# A nanobody against an integrase, one round of mutations at a time

The target is an integrase from Enterobacterales; the chain modelled here may be only one domain of it. The binder is a 115-residue nanobody. Both chains are numbered sequentially from their first residue, so the antibody positions do not follow a standard antibody scheme.

Target sequence: MKKTPLRSTGQTINLAELIDDMPEEVLITLHNLIVNRLNMLQRQRTRQSMEDFRPGDVVSFRAEDGQTVTGVLIRLNKKTVTVHTESGARWNVAPQLLTRVKRQLGSETRADNTVEKKLH

Starting nanobody: QVQLVESGGGLVQAGGSLRLSCAASGFTNNNYYMYWYRQAPGKEREWVAAIDDSGSSTEYADSVKGRFTISRDNAKNTVYLQMNSLKPEDTAVYYCYVLTAGDYWGQGTQVTVSA

In silico complex, binder last:
């Protein structure tokens, strides 16, 4: 297996010129490294989105039919969360699709002048 | 008028047990999940347990699994939380909650676990 002769320094590099000089084996290796790095970054974003939520939060998401579904987040899974909807259904939802409506026990999400239902 | 009323709180020594009740009234049917939350002084509220409309599906926070059991008696419109092997960390006001065409809370019942 040929070793890559190119080195990168801390300086600005013109990537197009660098790529034009690379042999095909180096390009294939670089492609695989880039794909792996992008996948890792996407997993990190999913994990960070998950950190915004706790079990017990009231959350909403848009269903396939365009309707907004509201429910209680019950469990944080590896890639999704489990939501118990106010219609009694159970959904696994990607955390990137969720909006937190409110934290419980007297907290309200501030909207315009319309007040959400109070406890009672 | 919808109302949720908790009861069964009190003072208990560590290792002891309590059974909380939440009586629901004013709902047109039983087709809703019921939840227990708790809030210790100076802390954010935390979810504790959930039960579906039939009582056959339950979920628990990790901190209480194996010690707490949620159940319901739909003939009485009442949800229970059996709390065993209680710890001082379980000291909190316990609230029941329903989310169905609106969100509804009870007034809370104090549970205090002494060392």
């Amino acid at each position: 297996m040929k070793k890559t002769p190119l080195r990168s320094t801390g300086q600005t590099i013109n990537l197009a010129e660098l790529i034009d000089d690379m042999p095909e084996e180096v390009l294939i290796t670089l492609h695989n490294l880039i794909v792996n790095r992008l996948n890792m970054l996407q997993r990190q974003r999913t994990r960070q989105s998950m950190e915004d939520f706790r079990p017990g939060d009231v959350v909403s998401f848009r269903a396939e039919d365009g309707q907004t579904v509201t429910g209680v987040l019950i469990r944080l899974n590896k890639k999704t969360v489990t939501v118990h909807t106010e219609s009694g259904a159970r959904w696994n939802v990607a955390p990137q699709l969720l909006t937190r409506v409110k934290r419980q026990l007297g907290s309200e999400t501030r909207a315009d002048n319309t007040v959400e239902k109070k406890l009672h | 008028q919808v109302q949720l009323v908790e009861s069964g709180g009190g003072l208990v020594q560590a290792g002891g047990s309590l059974r909380l009740s939440c009586a629901a009234s004013g709902f047109t049917n039983n087709n809703y999940y019921m939840y227990w939350y708790r809030q210790a002084p100076g802390k954010e509220r935390e979810w504790v347990a959930a039960i579906d409309d039939s009582g056959s599906s339950t979920e628990y926070a990790d901190s209480v699994k194996g010690r707490f059991t949620i159940s319901r008696d739909n003939a009485k419109n009442t949800v229970y939380l059996q709390m065993n092997s209680l710890k001082p960390e379980d000291t909190a006001v316990y609230y029941c909650y329903v989310l169905t065409a609106g969100d509804y809370w009870g007034q809370g019942t104090q549970v205090t676990v002494s060392a």

Structures are modelled, and whether a mutation strengthens, weakens or preserves binding is likewise computed, not measured.

In the starting model, the nanobody lies across target strands and the loops beside them. From CDR1, binder Tyr33 rests on target His84 and Gly88, while binder Tyr35 covers target Val72 and Ile74. In CDR2, binder Glu59 touches target Ile74 and forms salt bridges with target Arg75 and Arg90. CDR3 contributes binder Leu99, set against target Gly71, Val72 and Glu86, and binder Tyr97, which leans on target Gln104. The framework takes part too. Binder Tyr37 hydrogen-bonds through its side chain to the backbone of target Gly56, binder Glu44 pairs with target Arg54, and binder Trp47 covers target Pro55, Gly56 and Ile74. Binder Gln39, Arg45 and Trp105 gather around target Leu105, with Trp105 also meeting Gln104.

Each round mutates the parent sequence, meaning the best design so far. A variant becomes the new parent only if it is predicted to be better.

## 1. Y97F, L99S and G102Q

All three mutations fall in CDR3 of the starting design. Tyr97 sits against target Gln104, Leu99 against target Gly71, Val72 and Glu86, and Gly102 only grazes Glu86. The triple mutant is far inferior by the score, so the parent sequence stays. The model finds no placement it trusts, which leaves no new contacts to read. One plausible contributor is Ser99, which is smaller and more polar than the leucine that covered Val72.

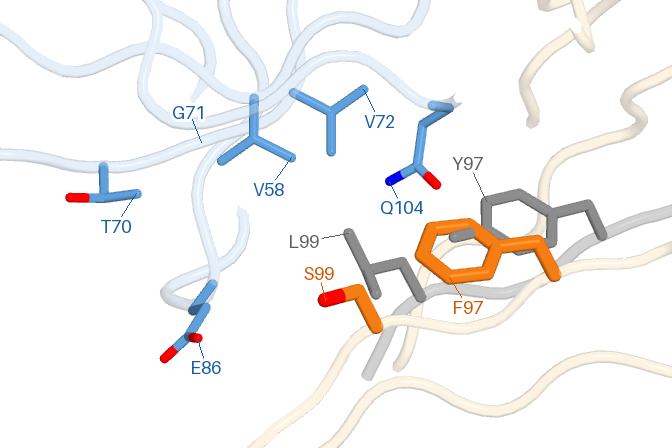
Close-up of Y97F and L99S, with the old side chains in gray, the new ones in orange and target residues including Val72, Glu86 and Gln104 in blue. Only one of the repeated predictions is pictured each time, with dashes for its possible hydrogen bonds; the text counts only contacts that most of the models share.

## 2. Y97W and D103H

Here Tyr97, the neighbor of target Gln104, becomes a larger aromatic, and Asp103, which has no lasting contact with the target, becomes histidine. The pair underperforms the parent sequence by a wide margin in silico, and the starting design is kept. Again the binding pose is unreliable. Tryptophan keeps an aromatic ring but lacks tyrosine's hydroxyl, which may matter beside a polar glutamine, though D103H could equally be to blame.

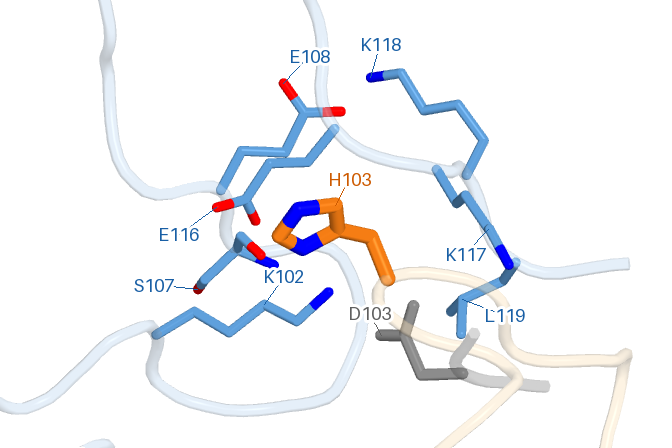
Close-up of D103H, with the variant laid onto the earlier design's pose near target Lys102, Glu116 and Lys118.

## 3. S57T, Y97N and G102E

This round spans two loops. Ser57 in CDR2 just reaches target Arg90, Tyr97 rests on target Gln104, and Gly102 skims target Glu86. The variant proves far inferior by the score, and the parent sequence is unchanged. No dependable pose emerges. G102E would bring a negative charge toward the negative Glu86, a likely source of repulsion, but the three mutations cannot be separated.

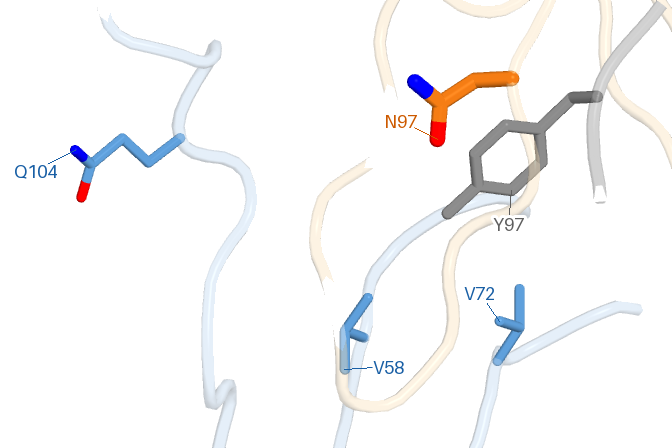
Close-up of Y97N with target Val58, Val72 and Gln104.

## 4. Y33I and L99Q

Tyr33 in CDR1 covers target His84 and Gly88, and Leu99 in CDR3 fills the area around target Gly71, Val72 and Glu86. The first becomes aliphatic and the second polar. In silico, the double mutant underperforms severely, so the starting design remains the parent. The model cannot place it with confidence. Glutamine is probably a poor replacement for leucine next to Val72, although the loss of the Tyr33 ring may contribute as well.

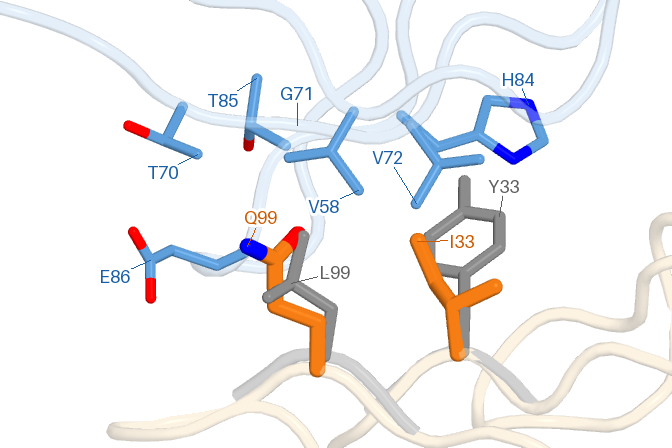
Close-up of Y33I and L99Q, with the variant laid onto the earlier design's pose near target Val72, His84 and Glu86.

## 5. Y104Q

A single mutation, near the end of CDR3. Tyr104 makes no steady contact with the target, so this swap tests a residue outside the direct interface. The variant is inferior by the score, and the parent sequence holds. Gln104 of the binder also finds no stable partner, but the whole pose shifts and binder Arg45 leaves target Leu105. An indirect role for the tyrosine, perhaps in supporting the binder's own loop, is one reading; the contacts alone do not settle it.

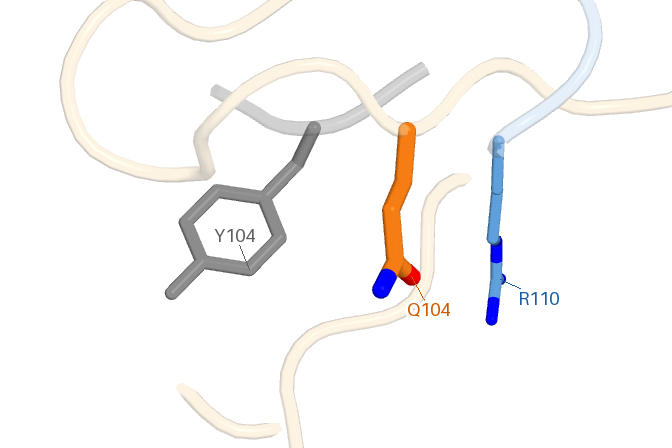
Close-up of Y104Q, with the old binder laid onto the new pose near target Arg110.

## 6. A50T, E59F and L99E

Two CDR2 positions change along with one in CDR3. Ala50 lightly meets target Ile74 and His84. Glu59 touches Ile74 and bridges to target Arg75 and Arg90, while Leu99 lies against target Gly71, Val72 and Glu86. The triple mutant falls far short of the parent sequence in silico and is not carried forward. Its pose is not trustworthy. The charges look unfavorable: E59F removes a negative group facing two arginines, and L99E adds one close to Glu86.

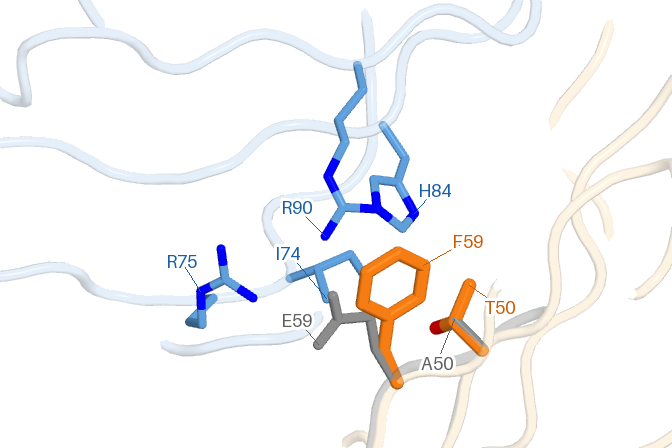
Close-up of A50T and E59F, with the variant laid onto the earlier design's pose near target Ile74, Arg75, His84 and Arg90.

## 7. Y33F, Y35L and Y104V

Three tyrosines are replaced with less polar residues. Tyr33 covers target His84 and Gly88, Tyr35 covers target Val72 and Ile74, and Tyr104 has no lasting target contact. The variant underperforms in silico, and the starting design stays in place. No confident arrangement comes out of the modelling. All three mutations remove a hydroxyl, so lost polarity is a reasonable suspicion, but the round cannot say at which position it counts.

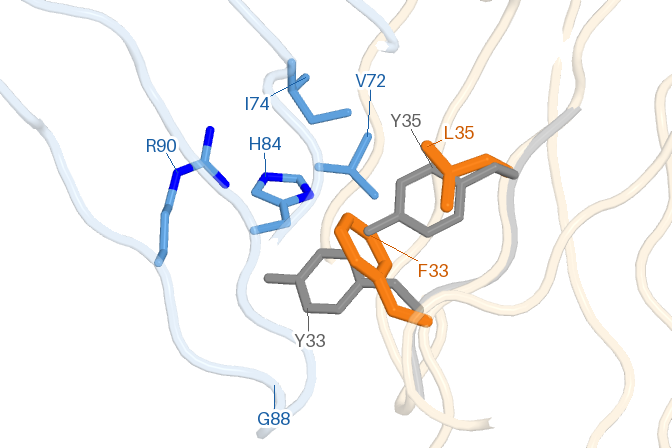
Close-up of Y33F and Y35L, with the variant laid onto the earlier design's pose near target Val72, Ile74, His84 and Gly88.

## 8. Y33I, L99A and D103S

The Y33I mutation appears again, now with Leu99 cut back to alanine and Asp103, still without a steady target contact, changed to serine. Tyr33 and Leu99 keep their earlier roles, over target His84 and Gly88 and over target Gly71, Val72 and Glu86. By the score the variant is far inferior, and the parent sequence does not change. The pose cannot be relied on. Alanine is nonpolar like leucine but much smaller, so lost bulk beside Val72 may be part of the problem.

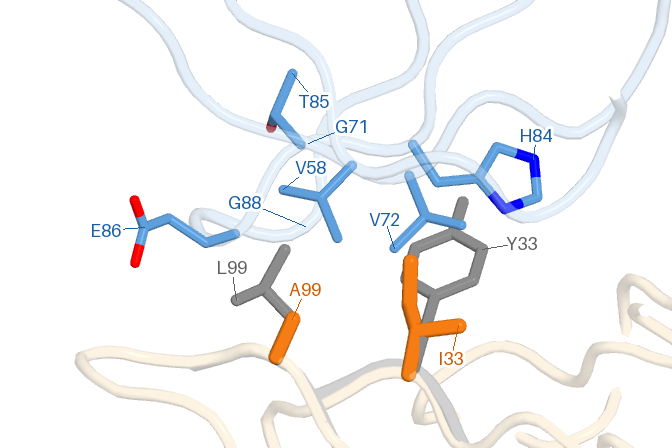
Close-up of Y33I and L99A, with the variant laid onto the earlier design's pose near target Val72, His84, Glu86 and Gly88.

## 9. Y35F

This mutation removes one hydroxyl and nothing else. Tyr35 lies on target Val72 and Ile74, a contact that phenylalanine might be expected to preserve. Even so, the variant is inferior by the score, and the starting design is retained. The model gives no reliable pose. Since only the hydroxyl is gone, it presumably matters, yet the parent's contacts at this position do not show how.

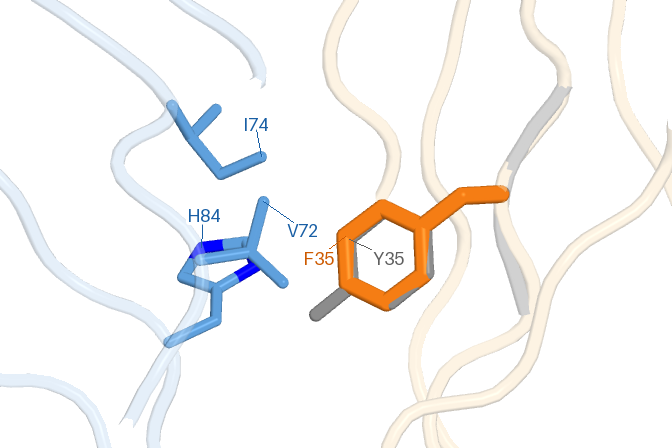
Close-up of Y35F, with the variant laid onto the earlier design's pose near target Val72, Ile74 and His84.

## 10. D53P and S57D

Both mutations are in CDR2. Asp53 has no steady partner on the target, and Ser57 just reaches target Arg90. The double mutant outperforms the starting design in silico and becomes the new parent sequence. Asp57 now forms a salt bridge with Arg90, and Pro53 comes lightly against target Gly88. The pose also shifts: the side chain of binder Asn31 hydrogen-bonds to the backbone of target Ser87, binder Glu44 meets target Leu105, and binder Tyr97 hydrogen-bonds to target Gln104. Opposite charges at position 57 and Arg90 offer a simple partial explanation, but the share owed to proline is unknown.

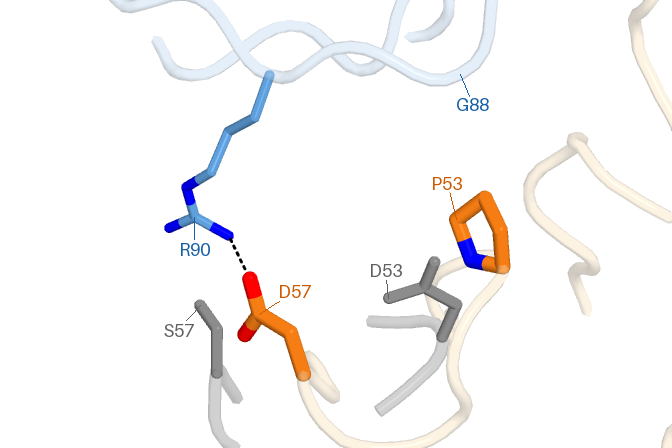
Close-up of D53P and S57D with target Gly88 and Arg90.

## 11. Y33H and L99R

From the new parent, two familiar positions are tried again. Tyr33 still covers target His84 and Gly88, and Leu99 still occupies the patch around target Gly71, Val72 and Glu86. The variant is far inferior by the score, leaving the round 10 design as the parent sequence. No credible pose results. Arginine could in principle attract Glu86, but its charge probably suits the nonpolar surroundings at Val72 poorly; the effect of Y33H cannot be separated out.

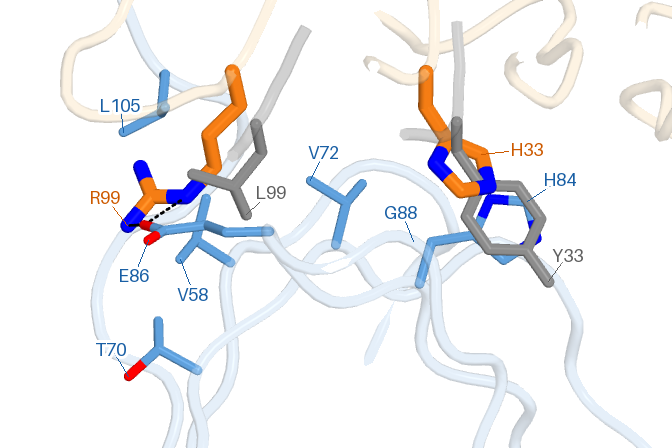
Close-up of Y33H and L99R with target Val72, His84, Glu86 and Leu105.

## 12. D103E

This is a lone mutation that keeps the charge and lengthens the side chain by one carbon. In the current parent, Asp103 forms a salt bridge with target Lys102. The longer residue outperforms it in silico, and D103E joins the parent sequence. Glu103 keeps the salt bridge with Lys102 and adds a hydrogen bond to target Gln104. The extra length likely lets one acidic side chain serve both partners.

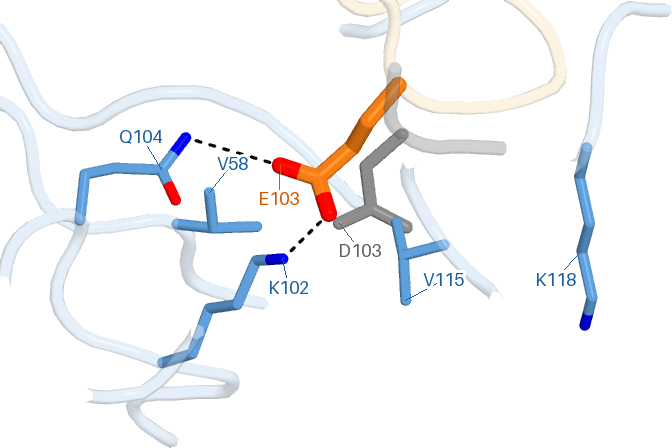
Close-up of D103E with target Lys102, Gln104 and Lys118.

## 13. A101G

Ala101, in CDR3, only skims target Glu86. Trimming it to glycine leaves the score essentially level with the parent sequence, which is therefore kept. In the model, the backbone of Gly101 hydrogen-bonds to Glu86. That added contact brings no clear predicted gain, and nothing else in the interface explains why.

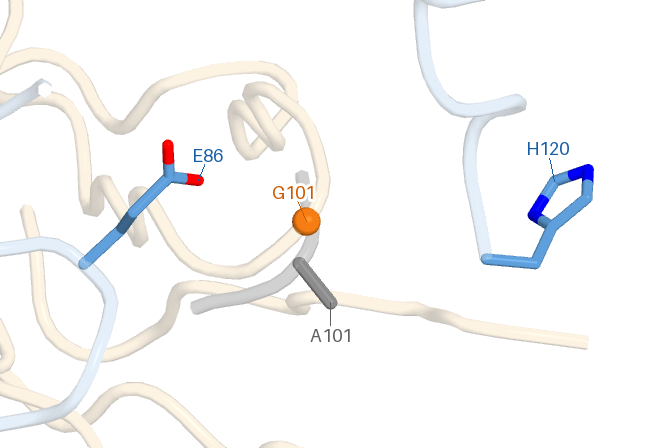
Close-up of A101G with target Glu86 and His120.

## 14. E103Y

Position 103 changes again, this time from acidic to aromatic. Glu103 holds target Lys102 in a salt bridge and hydrogen-bonds to target Gln104. The tyrosine variant is inferior by the score, so Glu103 stays. Tyr103 turns to target Val58 and Glu116 instead. As the pose moves, binder Tyr37 and Tyr97 lose their contacts with Gln104, and binder Glu44 loses Leu105. The likely cost is the negative charge that had paired with Lys102.

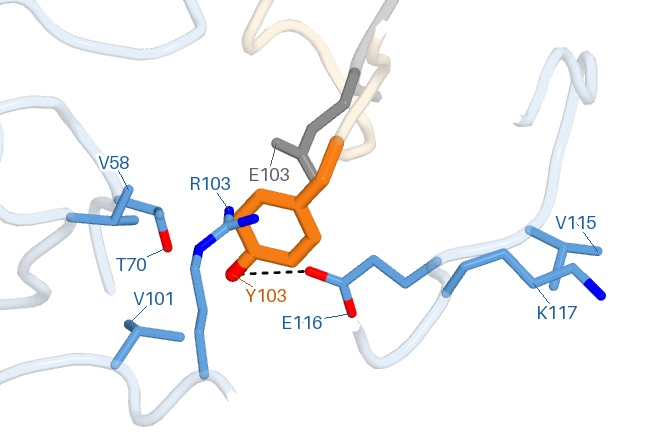
Close-up of E103Y with target Val58 and Glu116.

## 15. Y33S, M34R and D57Y

Two CDR1 mutations join one in CDR2. Tyr33 covers target His84 and Gly88, Met34 has no steady target contact, and Asp57 bridges to target Arg90. This combination is superior by the score and becomes the parent sequence. Ser33 hydrogen-bonds through its side chain to the backbone of target Thr85, Glu86 and Gly88, and also pairs backbone to backbone with Glu86. Tyr57 spreads over target Ile74, His84 and Arg90, while Arg34 still has no lasting target contact.

The pose shifts as well. Binder Tyr32 now meets Glu86, and binder Tyr35 hydrogen-bonds to both the side chain and the backbone of His84. In exchange, Asn31 loses its bond to Ser87, Tyr35 leaves Ile74, and Glu59 gives up its salt bridge with Arg90. A small polar residue at 33 plausibly suits the exposed backbone there, but the three mutations share the credit.

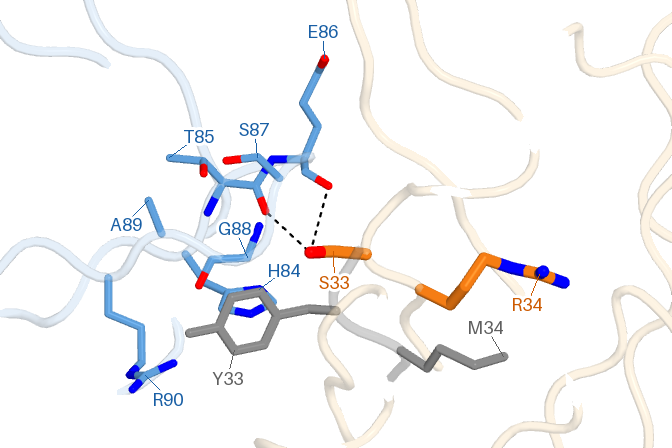
Close-up of Y33S and M34R with target Thr85, Glu86 and Gly88.

## 16. Y32N, I51M and L99K

One residue changes in each CDR. Tyr32 rests on target Glu86, Ile51 slightly touches target His84, and Leu99 now covers target Val58, Gly71, Val72 and Leu119. The triple mutant underperforms by a large margin in silico, and the round 15 design remains the parent. Lys99 keeps only Val58, Asn32 barely reaches Glu86, and Met51 does no more than the isoleucine did. Binder Thr100 does gain contact with Glu86. Placing a charged lysine where leucine met nonpolar residues is a likely part of the loss.

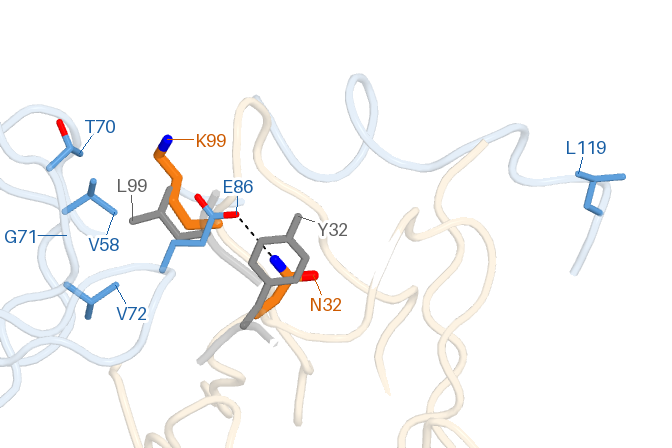
Close-up of Y32N and L99K with target Val58, Val72, Glu86 and Leu119.

## 17. T100R and E103Y

The E103Y mutation returns in the new parent, together with T100R. Thr100 grazes target Glu86. Glu103 contacts target Lys102 and Leu119, bridges to Lys102 and bonds to Gln104, though it also lies near the like-charged Glu116. The double mutant is inferior by the score and is not adopted. Arg100 still only skims Glu86, and Tyr103 moves to target Val101. Binder Leu99 gains Thr85 and Glu86 but loses Leu119, and Tyr97 loses its bond to Gln104. As before, giving up the acidic partner of Lys102 is the likeliest cost.

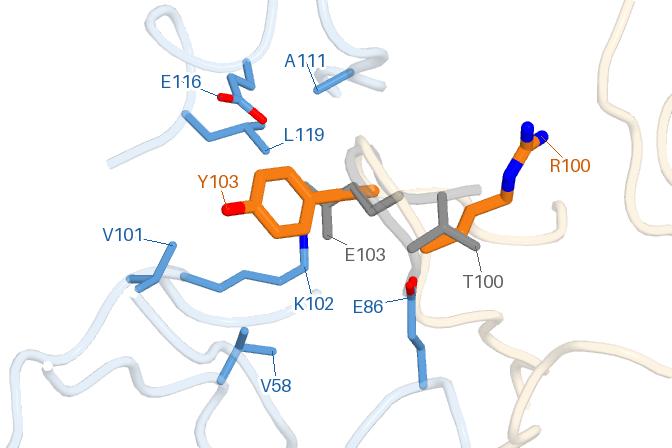
Close-up of T100R and E103Y with target Glu86, Val101, Lys102 and Glu116.

## 18. Y57D and A101S

Y57D restores the aspartate of the earlier parent, and A101S makes a small polar change in CDR3. Tyr57 covers target Ile74, His84 and Arg90; Ala101 lightly meets target Glu86 and Leu119. The variant underperforms in silico, and the parent sequence stands. Asp57 recovers its salt bridge with Arg90, binder Glu59 regains one too, and the backbone of binder Thr58 bonds to the same arginine. Meanwhile, binder Glu44 and Arg45 leave Leu105, Tyr97 loses Gln104, and Ser101 keeps only Glu86. The broad aromatic surface of Tyr57 may be worth more here than extra charge pairing, though A101S clouds the comparison.

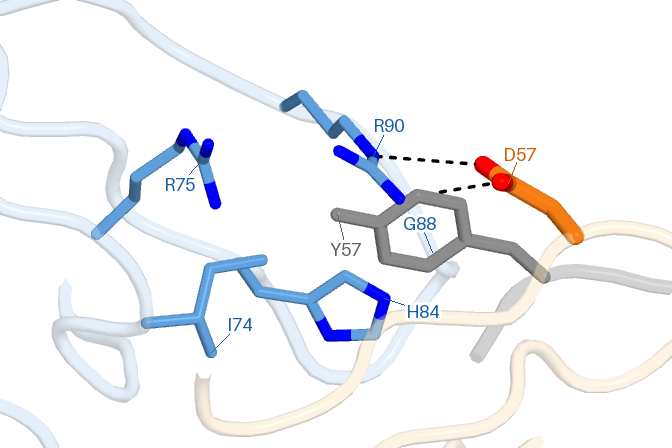
Close-up of Y57D with target Ile74, His84 and Arg90.

## 19. Y35G

The last mutation removes a whole side chain. In the parent, Tyr35 lies against target Val72 and His84 and hydrogen-bonds to His84 through both its side chain and its backbone. The glycine variant is far inferior by the score, and the parent sequence is kept. Gly35 makes no steady target contact, and binder Tyr37 loses both Gly56 and Gln104. New contacts from binder Ser33, Arg45 and Tyr97 do not make up for this. The simplest inference is that the aromatic, polar side chain at 35 is hard to do without.

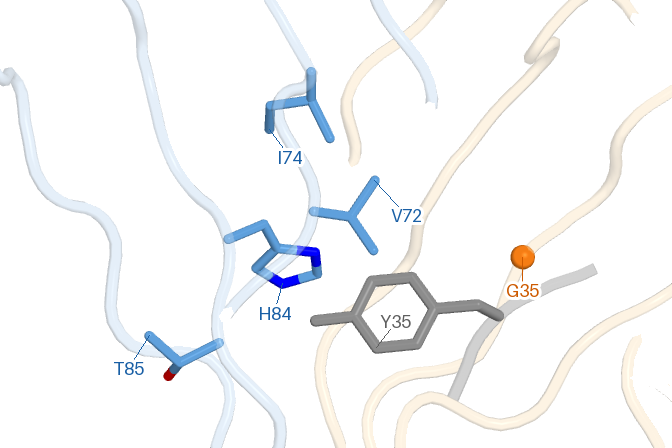
Close-up of Y35G with target Val72, Ile74, His84 and Thr85.

## The final design

The best design is the one from round 15. It carries Y33S, M34R, D53P, S57Y and D103E relative to the start, and is predicted to be far better than the starting design, with a confidently modelled interface.

Final nanobody: QVQLVESGGGLVQAGGSLRLSCAASGFTNNNYSRYWYRQAPGKEREWVAAIDPSGSYTEYADSVKGRFTISRDNAKNTVYLQMNSLKPEDTAVYYCYVLTAGEYWGQGTQVTVSA

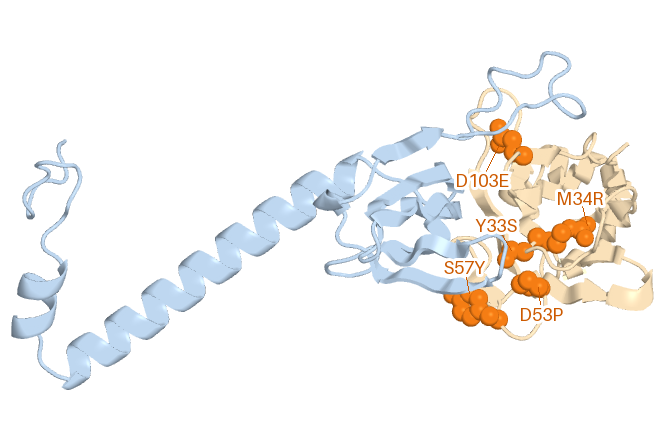
The whole final complex, with the target in pale blue, the binder in pale orange and the side chains that differ from the start shown as orange spheres.

## What this target wants from a binder

The predictions most clearly favor tyrosine at binder position 35, facing target Val72 and His84. Phenylalanine and glycine each score worse there on their own, so both the ring and its hydroxyl seem to count. Position 103 is nearly as clear: an acidic side chain suits target Lys102, glutamate scores above aspartate, and tyrosine loses both times it is tried.

At position 99, the predictions favor keeping leucine against target Val58, Gly71, Val72 and Leu119. Small, polar and charged replacements all accompany large losses, but always alongside other mutations. Tyr97, near target Gln104, carries the same caution: phenylalanine, tryptophan and asparagine all appear in failing combinations.

Around target Glu86 and its neighbors, a small polar serine at position 33 fits the best design, whereas isoleucine, phenylalanine and histidine appear only in losing sets. At position 57, the predictions lean toward tyrosine over aspartate, and toward aspartate over the original serine, though never in isolation. Pro53 and Arg34 came along with winning partners, so their own value is unknown.

Glu59 is best left acidic near target Arg75, on the evidence of one combined round. Tyr104 deserves care despite its lack of direct contact, since Y104Q alone lowers the score. The framework contacts, including binder Glu44 with target Arg54 and binder Trp47 with target Pro55, Gly56 and Ile74, were never mutated; keeping them is prudent rather than proven. What to avoid, on these predictions, is charge or lost bulk at 99, loss of the acid at 103, and any trimming of Tyr35.